Target, ribosomal RNA small subunit methyltransferase D from Gammaproteobacteria: MTNQANTLRIVAGDLRSRRITFPANGAIRPTGDRIRETLFNWLQGRTHNSVCLDLFAGSGALGIEAISRGANEVMFIEKESSIASALRSNLELLNITNGHVIDADALSWIKAHNSAKPFDIVFLDPPFSSELLVESCELLERSDMLSSQCRIYIELAQSISEIKLPTNWKSVKGKQAGHIYYYLISREVQ

Starting binder: MKFRLEIELERKEGESDEEYDKRADKHLKAFVKVLKKEGVPLAVVLSPPSPSDKPSKLAVGIPSEELKEKLRKESLKEFKKLEQ

In silico complex, binder last:
Amino acid sequence: MTNQANTLRIVAGDLRSRRITFPANGAIRPTGDRIRETLFNWLQGRTHNSVCLDLFAGSGALGIEAISRGANEVMFIEKESSIASALRSNLELLNITNGHVIDADALSWIKAHNSAKPFDIVFLDPPFSSELLVESCELLERSDMLSSQCRIYIELAQSISEIKLPTNWKSVKGKQAGHIYYYLISREVQ
Amino acid sequence: MKFRLEIELERKEGESDEEYDKRADKHLKAFVKVLKKEGVPLAVVLSPPSPSDKPSKLAVGIPSEELKEKLRKESLKEFKKLEQ
Repeated sequence: MTNQANTLRIVAGDLRSRRITFPANGAIRPTGDRIRETLFNWLQGRTHNSVCLDLFAGSGALGIEAISRGANEVMFIEKESSIASALRSNLELLNITNGHVIDADALSWIKAHNSAKPFDIVFLDPPFSSELLVESCELLERSDMLSSQCRIYIELAQSISEIKLPTNWKSVKGKQAGHIYYYLISREVQ
Repeated sequence: MKFRLEIELERKEGESDEEYDKRADKHLKAFVKVLKKEGVPLAVVLSPPSPSDKPSKLAVGIPSEELKEKLRKESLKEFKKLEQ
């Protein structure tokens, strides 16, 4: 019955080799080390000094890795208060001061959010719901919160060709690992 | 978090970075097991980037000083079993 501690390792950057634990609620499945390594290789220098959004934060694996690799600021959105509290504790333990956790439903937060700075990188890894992802993408594109050079990471249980994205979004990188499909997206802006 | 418990894991002489990381992982798992008994499931390994002479630290936020000292004692006991 005892679940093993859910842990993740920070792959590169100033926090490299740090390991954090997160609640064993059964719903948190952090992006694996290999996928995170690939994603941040795709992002190359874009992470440095970026403003990032981790819209379905969970363990915070993606946003914390971004901070480790030099992101200027990360906003973490997490609807489950216990998970958000755990994430805040981990940020504090890591001495991270540029990560901000908001207890909120992602869609509600997008609709209500007013940001002085647009996001340069957005991580979209919702819990197994293509409808939630599609709606999030539509709301994000209609908002003023995405920079023109924004890169959007999308993790899916199906090929991206099977979902409808904003028409100005293009996949610039994509890969499959087992049942996980993951993509880096760019926006074409006038 | 009111109190911060930190326990250092000293690198053994001649230990490679990979060997040290594996041992740190074993200690983290033991640490979390002790913490879970008291309802404190979170911990962080604060490892310096390799290569480094500085030790890794196991860190956790604790709500009271009494619990912090209890967890320190129990954790060190479990770590001693791993070092034998």

All structures and binding effects described here are computed, not measured.

## Mutant 1

Problem: What does R4Q, in the binder's first strand, do to the starting design?

Solution: It ranks far lower. Arg4 rests against the target's Leu93 and hydrogen-bonds to its backbone, whereas the mutant has no reliable placement. Glutamine, shorter and uncharged, may be a poor substitute for arginine's reach.

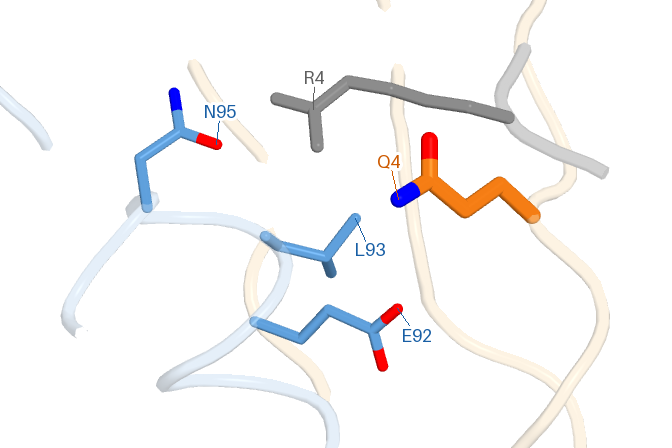
R4Q near the target's Glu92, Leu93 and Asn95, with the old side chain gray, the new one orange and target residues blue. Only one of the repeated predictions is pictured each time, with dashes for its possible hydrogen bonds; the description keeps to bonds found in a majority of the models.

## Mutant 2

Problem: How does the starting design fare with D21R/A24V in its first helix and A43R in a loop?

Solution: The calculation strongly disfavors the trio and finds no dependable pose. Originally, Asp21 and Ala43 make backbone hydrogen bonds with the target's Arg19 and Thr21, respectively, while Ala24 grazes Arg19. An arginine at 21 could repel Arg19, though no replacement can be singled out.

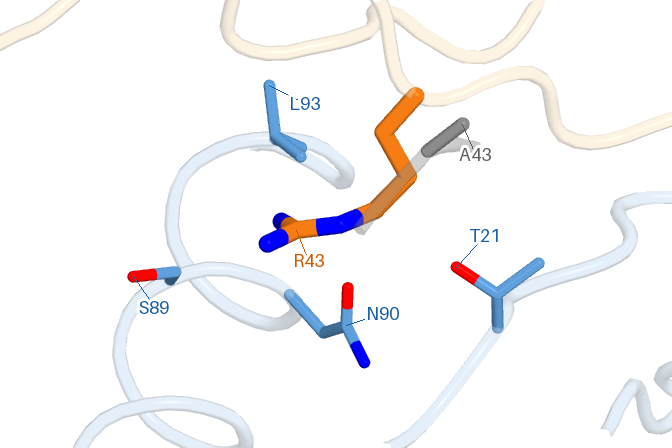
A43R overlaid on the earlier pose, near the target's Thr21, Asn90 and Leu93.

## Mutant 3

Problem: What follows from S47T in the binder's second strand and V60A/G61N in its third?

Solution: This mutant ranks higher and becomes the best design so far. Ser47 has a backbone hydrogen bond with the target's Arg18; Thr47 instead bonds to the backbone of Ser17, which both pack against. Asn61 lies against the target's Leu93, which glycine only brushed, and position 60 stays peripheral. The added side-chain contact may help, but the credit is shared.

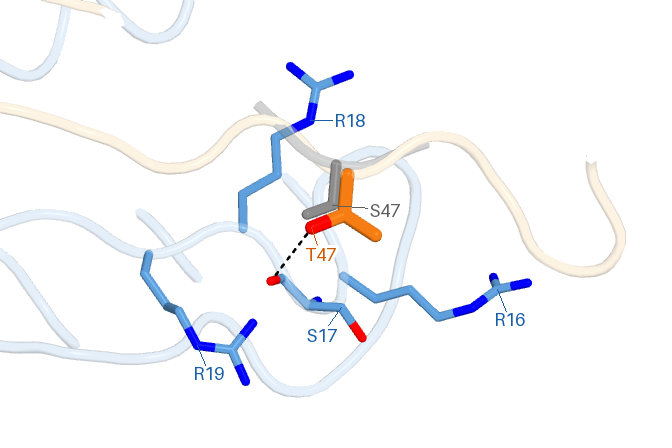
S47T beside the target's Ser17 and Arg18.

## Mutant 4

Problem: With those replacements kept, how does L46R in the second strand fare?

Solution: It ranks far higher and is carried forward. Leu46 packs against the target's Arg18 and Leu94. In a shifted pose, Arg46 lies along the target's Arg19 and pairs with it backbone to backbone, while the backbone pairing with the target's Thr21 passes from Ala43 to Val44. Neighboring positive charges should repel, so the gain probably reflects this new strand alignment more than the charge.

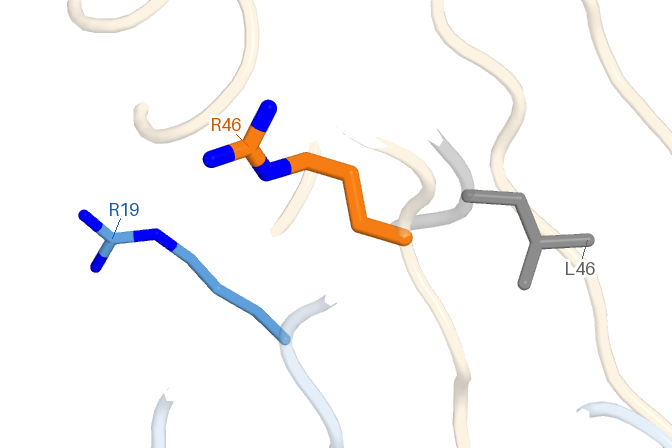
L46R beside the target's Arg19, with the old binder overlaid on the new pose.

## Mutant 5

Problem: What happens with D25Y/V44E/P48R, in the first helix, the second strand and the following loop?

Solution: The mutant ranks far below the best design so far, and its placement is uncertain. Asp25 had a salt bridge to the target's Arg19, which tyrosine cannot form. Val44 paired with the target's Thr21, and Pro48 sat against Ser17 and Arg18, where another arginine might be repelled. Any of the three could be responsible.

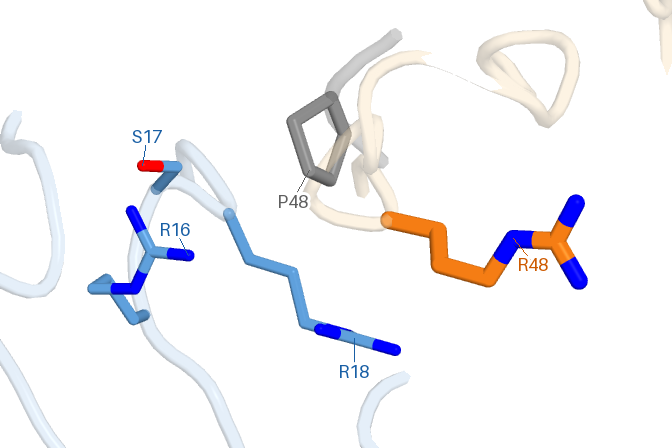
P48R overlaid on the earlier pose, near the target's Arg16, Ser17 and Arg18.

## Mutant 6

Problem: What does V44K do by itself in the second strand?

Solution: It is strongly disfavored, and no convincing complex emerges. Val44 packs against the target's Thr21 and makes backbone hydrogen bonds with Thr21 and Asn90. Lysine has the same backbone atoms, so valine's branched, strand-favoring side chain may be what holds them in position.

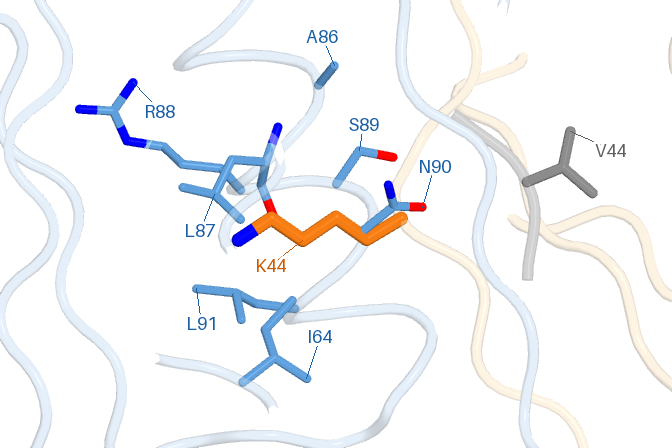
V44K overlaid on the earlier pose, near the target's Ala86, Leu87 and Asn90.

## Mutant 7

Problem: How does R4Y/L28M/L42M, in the first strand, first helix and a loop, compare?

Solution: It ranks much lower. Tyr4 keeps the packing on the target's Leu93 but lacks arginine's hydrogen bond. Residue 28 moves from the target's Thr21 to Arg19 and Ile20. Met42 touches the target's Phe22 and Ala86 but loses Leu42's backbone bonds with Thr21 and Phe22. The new packing apparently fails to make up for the lost hydrogen bonds.

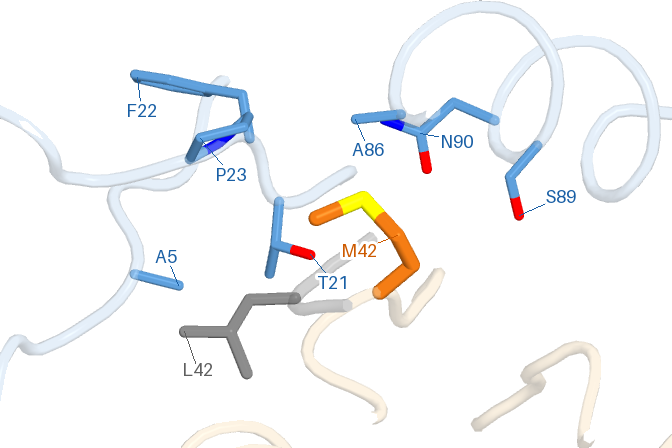
L42M near the target's Thr21, Phe22 and Ala86.

## Mutant 8

Problem: What comes of K36R in the first helix with A59L/A60N in the third strand?

Solution: The calculation strongly disfavors them, leaving the pose unresolved. Lys36 hydrogen-bonds to the backbone of the target's Asn3, and both alanines only skim the target's Leu93. Larger residues might crowd that spot, but these light contacts do not explain the loss.

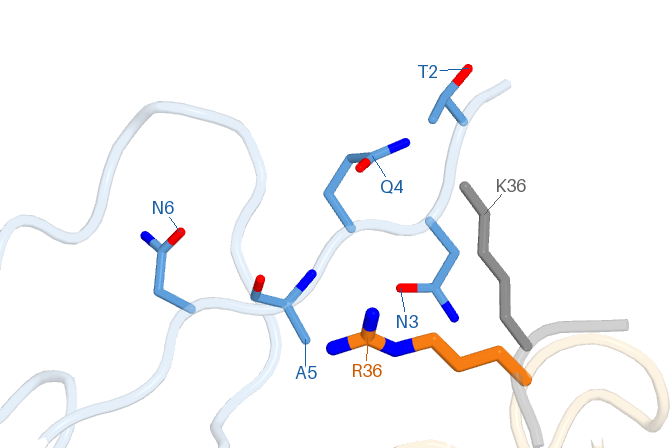
K36R overlaid on the earlier pose, near the target's Asn3, Gln4 and Ala5.

## Mutant 9

Problem: How does V44K/R46W/N61M, across the second and third strands, fare?

Solution: It ranks far lower, without a trustworthy pose. Val44 and Arg46 supplied backbone pairing with the target's Thr21 and Arg19. Asn61 hydrogen-bonded to the target's Ser89 and Glu92, a role methionine's side chain cannot fill. Since V44K alone is strongly disfavored, little can be learned about the other two.

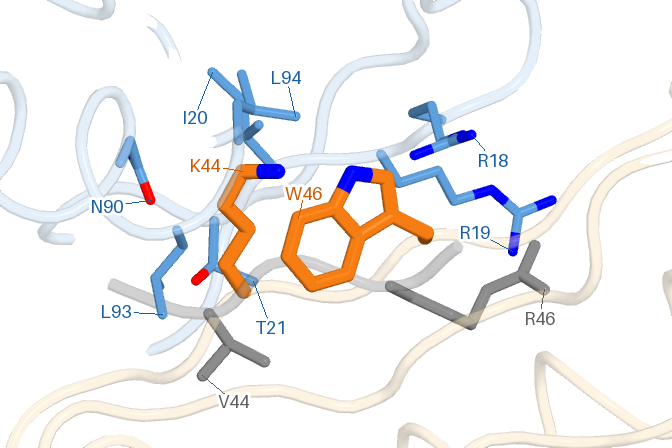
V44K/R46W near the target's Arg19, Thr21 and Asn90.

## Mutant 10

Problem: What is the effect of D21R/L42G/T47V, in the first helix, a loop and the second strand?

Solution: These replacements are heavily disfavored, and the binder cannot be placed with confidence. D21R turns a salt-bridge partner of the target's Arg19 into a like charge. Glycine removes Leu42's packing on the target's Asn3, Gln4 and Ala5 and may loosen the loop. Thr47 only grazed the target's Arg18, so the first two seem likelier causes.

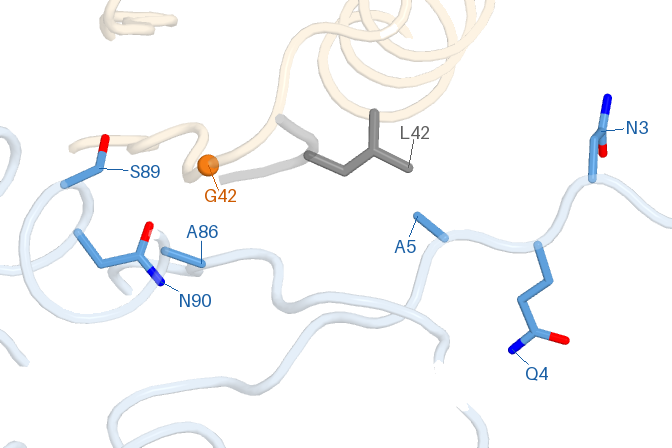
L42G near the target's Asn3, Gln4 and Ala5.

## Mutant 11

Problem: What about L42P/R46L/K57R, which alters a loop, restores the second strand's leucine and changes the third strand?

Solution: This mutant ranks higher and is now the best design so far. Pro42 trades packing on the target's Asn3 to Ala5 for Pro23, keeping the backbone bonds with Thr21 and Phe22. Leu46 retains the pairing with the target's Arg19 without the like charge, and Arg57 makes no lasting target contact. A stiffer loop and less repulsion could both help, even though Arg4 loses its hydrogen bond to the target's Leu93.

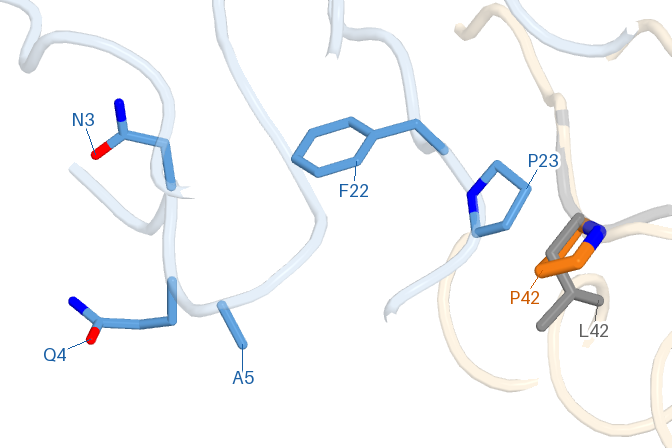
L42P near the target's Phe22 and Pro23.

## Mutant 12

Problem: On this updated binder, what does T47D/P48H at the end of the second strand do, together with A60G in the third?

Solution: The ranking falls sharply, and no reliable pose is found. Thr47 and Pro48 both packed against the target's Arg18, while Ala60 was barely in reach of Leu93. Aspartate might seem suited to a nearby arginine, but it and glycine are poor strand formers, and losing proline may relax the loop.

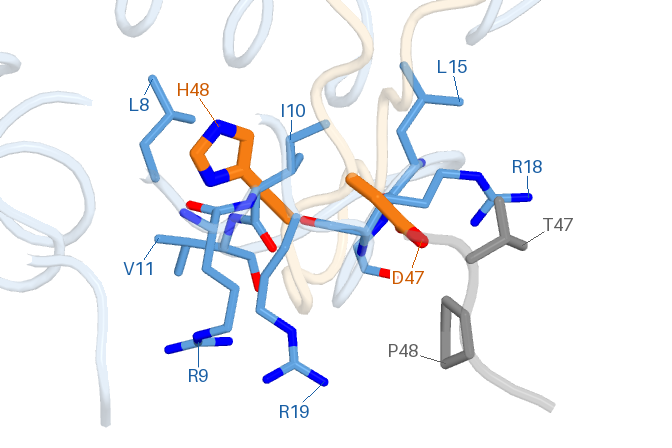
T47D/P48H overlaid on the earlier pose, near the target's Arg16, Arg18 and Arg19.

## Mutant 13

Problem: How does the loop replacement V40I fare with V45Y/T47S in the second strand?

Solution: The combination ranks far lower. Val45 nestles against the target's Asn90, Leu93 and Leu94, whereas Tyr45 pairs with Arg19 in a shifted pose. Ser47 only brushes the target, and position 40 makes no steady contact with either residue. Ala43 again pairs with the target's Thr21, suggesting a slip back to the starting alignment.

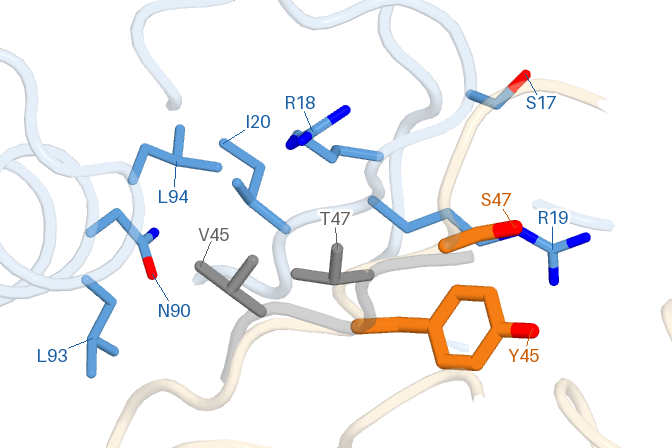
V45Y/T47S near the target's Arg18, Arg19, Leu93 and Leu94.

## Mutant 14

Problem: What does P48D alone do in the loop after the second strand?

Solution: It is strongly disfavored. Pro48 packs on the target's Ser17 and Arg18, but Asp48 hardly reaches Arg18 and forms no salt bridge. The binder's Thr47 also loses its packing there, and its Lys2 loses a salt bridge to the target's Glu92. Proline's shape and rigidity appear to matter more than a complementary charge.

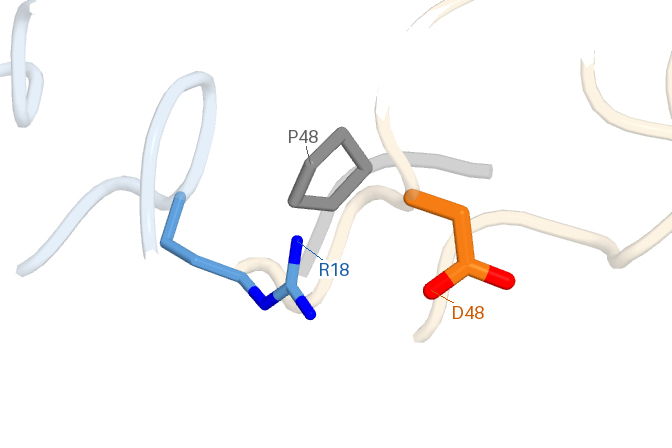
P48D beside the target's Arg18, with the old binder overlaid on the new pose.

## Mutant 15

Problem: How does the single replacement A59I in the third strand compare?

Solution: It ranks much lower. Ile59 packs against the target's Leu93, which alanine only skimmed. However, Arg4 loses its contact with Leu93, and Pro42 loses its backbone pairing with the target's Phe22 and its packing on Pro23. The extra bulk may nudge the binder away from more useful contacts.

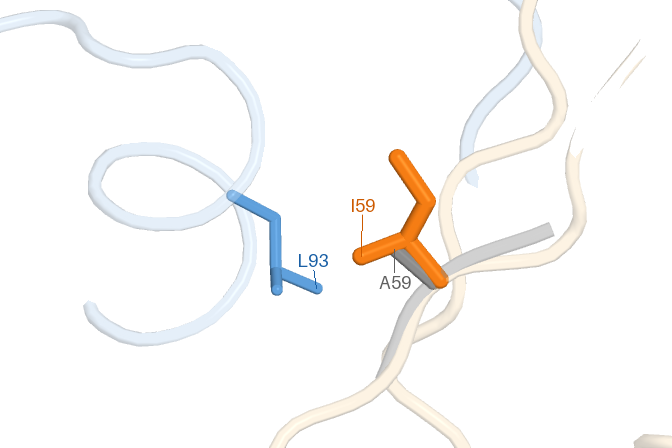
A59I beside the target's Leu93.

## Mutant 16

Problem: What results from P42L/V44A/A60V, in a loop and the second and third strands?

Solution: The calculation strongly disfavors this mutant. It adopts a different pose, with none of the three residues in steady contact, so the backbone bonds of Pro42 and Val44 with the target's Thr21 disappear. Leu42 and Val60 both occur in earlier designs that do pair with Thr21, which casts suspicion on V44A without isolating it.

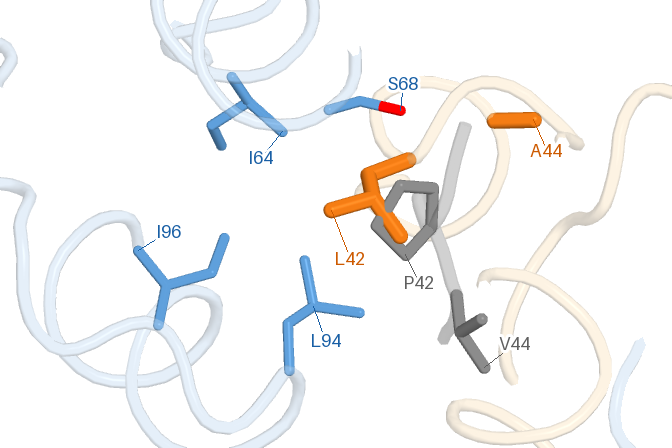
P42L/V44A with the target's Ile64, Ser68, Leu94 and Ile96, the old binder overlaid on the new pose.

## Mutant 17

Problem: How does D21E/V45I/N61G, in the first helix and the second and third strands, fare?

Solution: It ranks far lower. Glu21 keeps the negative charge but not the salt bridge to the target's Arg19. Ile45 leaves the target's Asn90, Leu93 and Leu94 to pair with Arg19, and Gly61 lacks asparagine's hydrogen bonds to Ser89 and Glu92. The strand appears to slip again, though the cause cannot be pinned on one replacement.

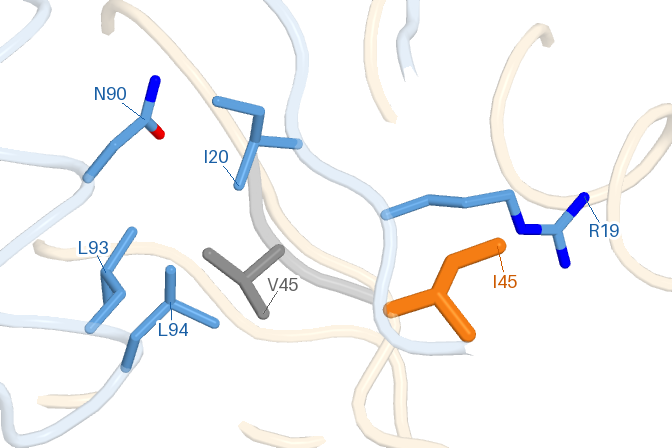
V45I near the target's Arg19, Asn90, Leu93 and Leu94.

## What the predictions favor

The best design overall is mutant 11, which differs from the start by L42P/S47T/K57R/V60A/G61N. It ranks far above the starting binder, and its interface is predicted with confidence.

Final binder: MKFRLEIELERKEGESDEEYDKRADKHLKAFVKVLKKEGVPPAVVLTPPSPSDKPSRLAANIPSEELKEKLRKESLKEFKKLEQ

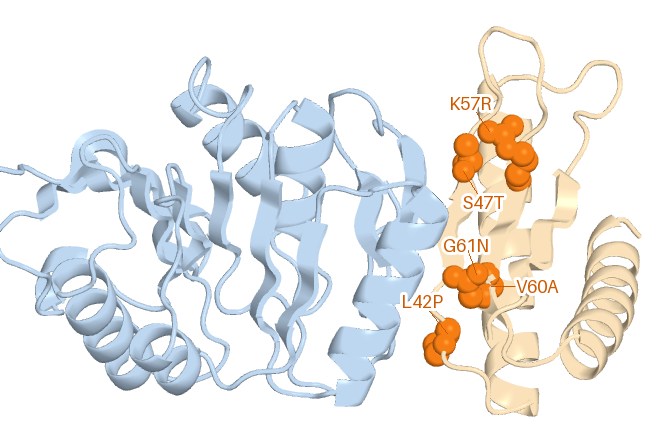
The final complex, with the target pale blue, the binder pale orange and side chains that differ from the start as orange spheres.

The predictions favor a binder strand running alongside the target's Arg19 to Thr21, with Val44 paired to Thr21 and Leu46 to Arg19. Between them, compact, hydrophobic Val45 meets the target's Asn90, Leu93 and Leu94. Prolines suit both ends, Pro42 against the target's Pro23 and Pro48 against Ser17 and Arg18, with Thr47 adding packing.

Around this core, the favored binder offers Asp21 and Asp25 to the target's Arg19, Lys2 to Glu92, long Arg4 to Leu93, and polar Asn61 to Ser89 and Glu92. The clearest things to avoid are glutamine at binder position 4, lysine at 44, aspartate at 48 and isoleucine at 59, each disfavored alone. Arginine at 21 and larger residues at 45 also look unpromising, though they appear only in combinations.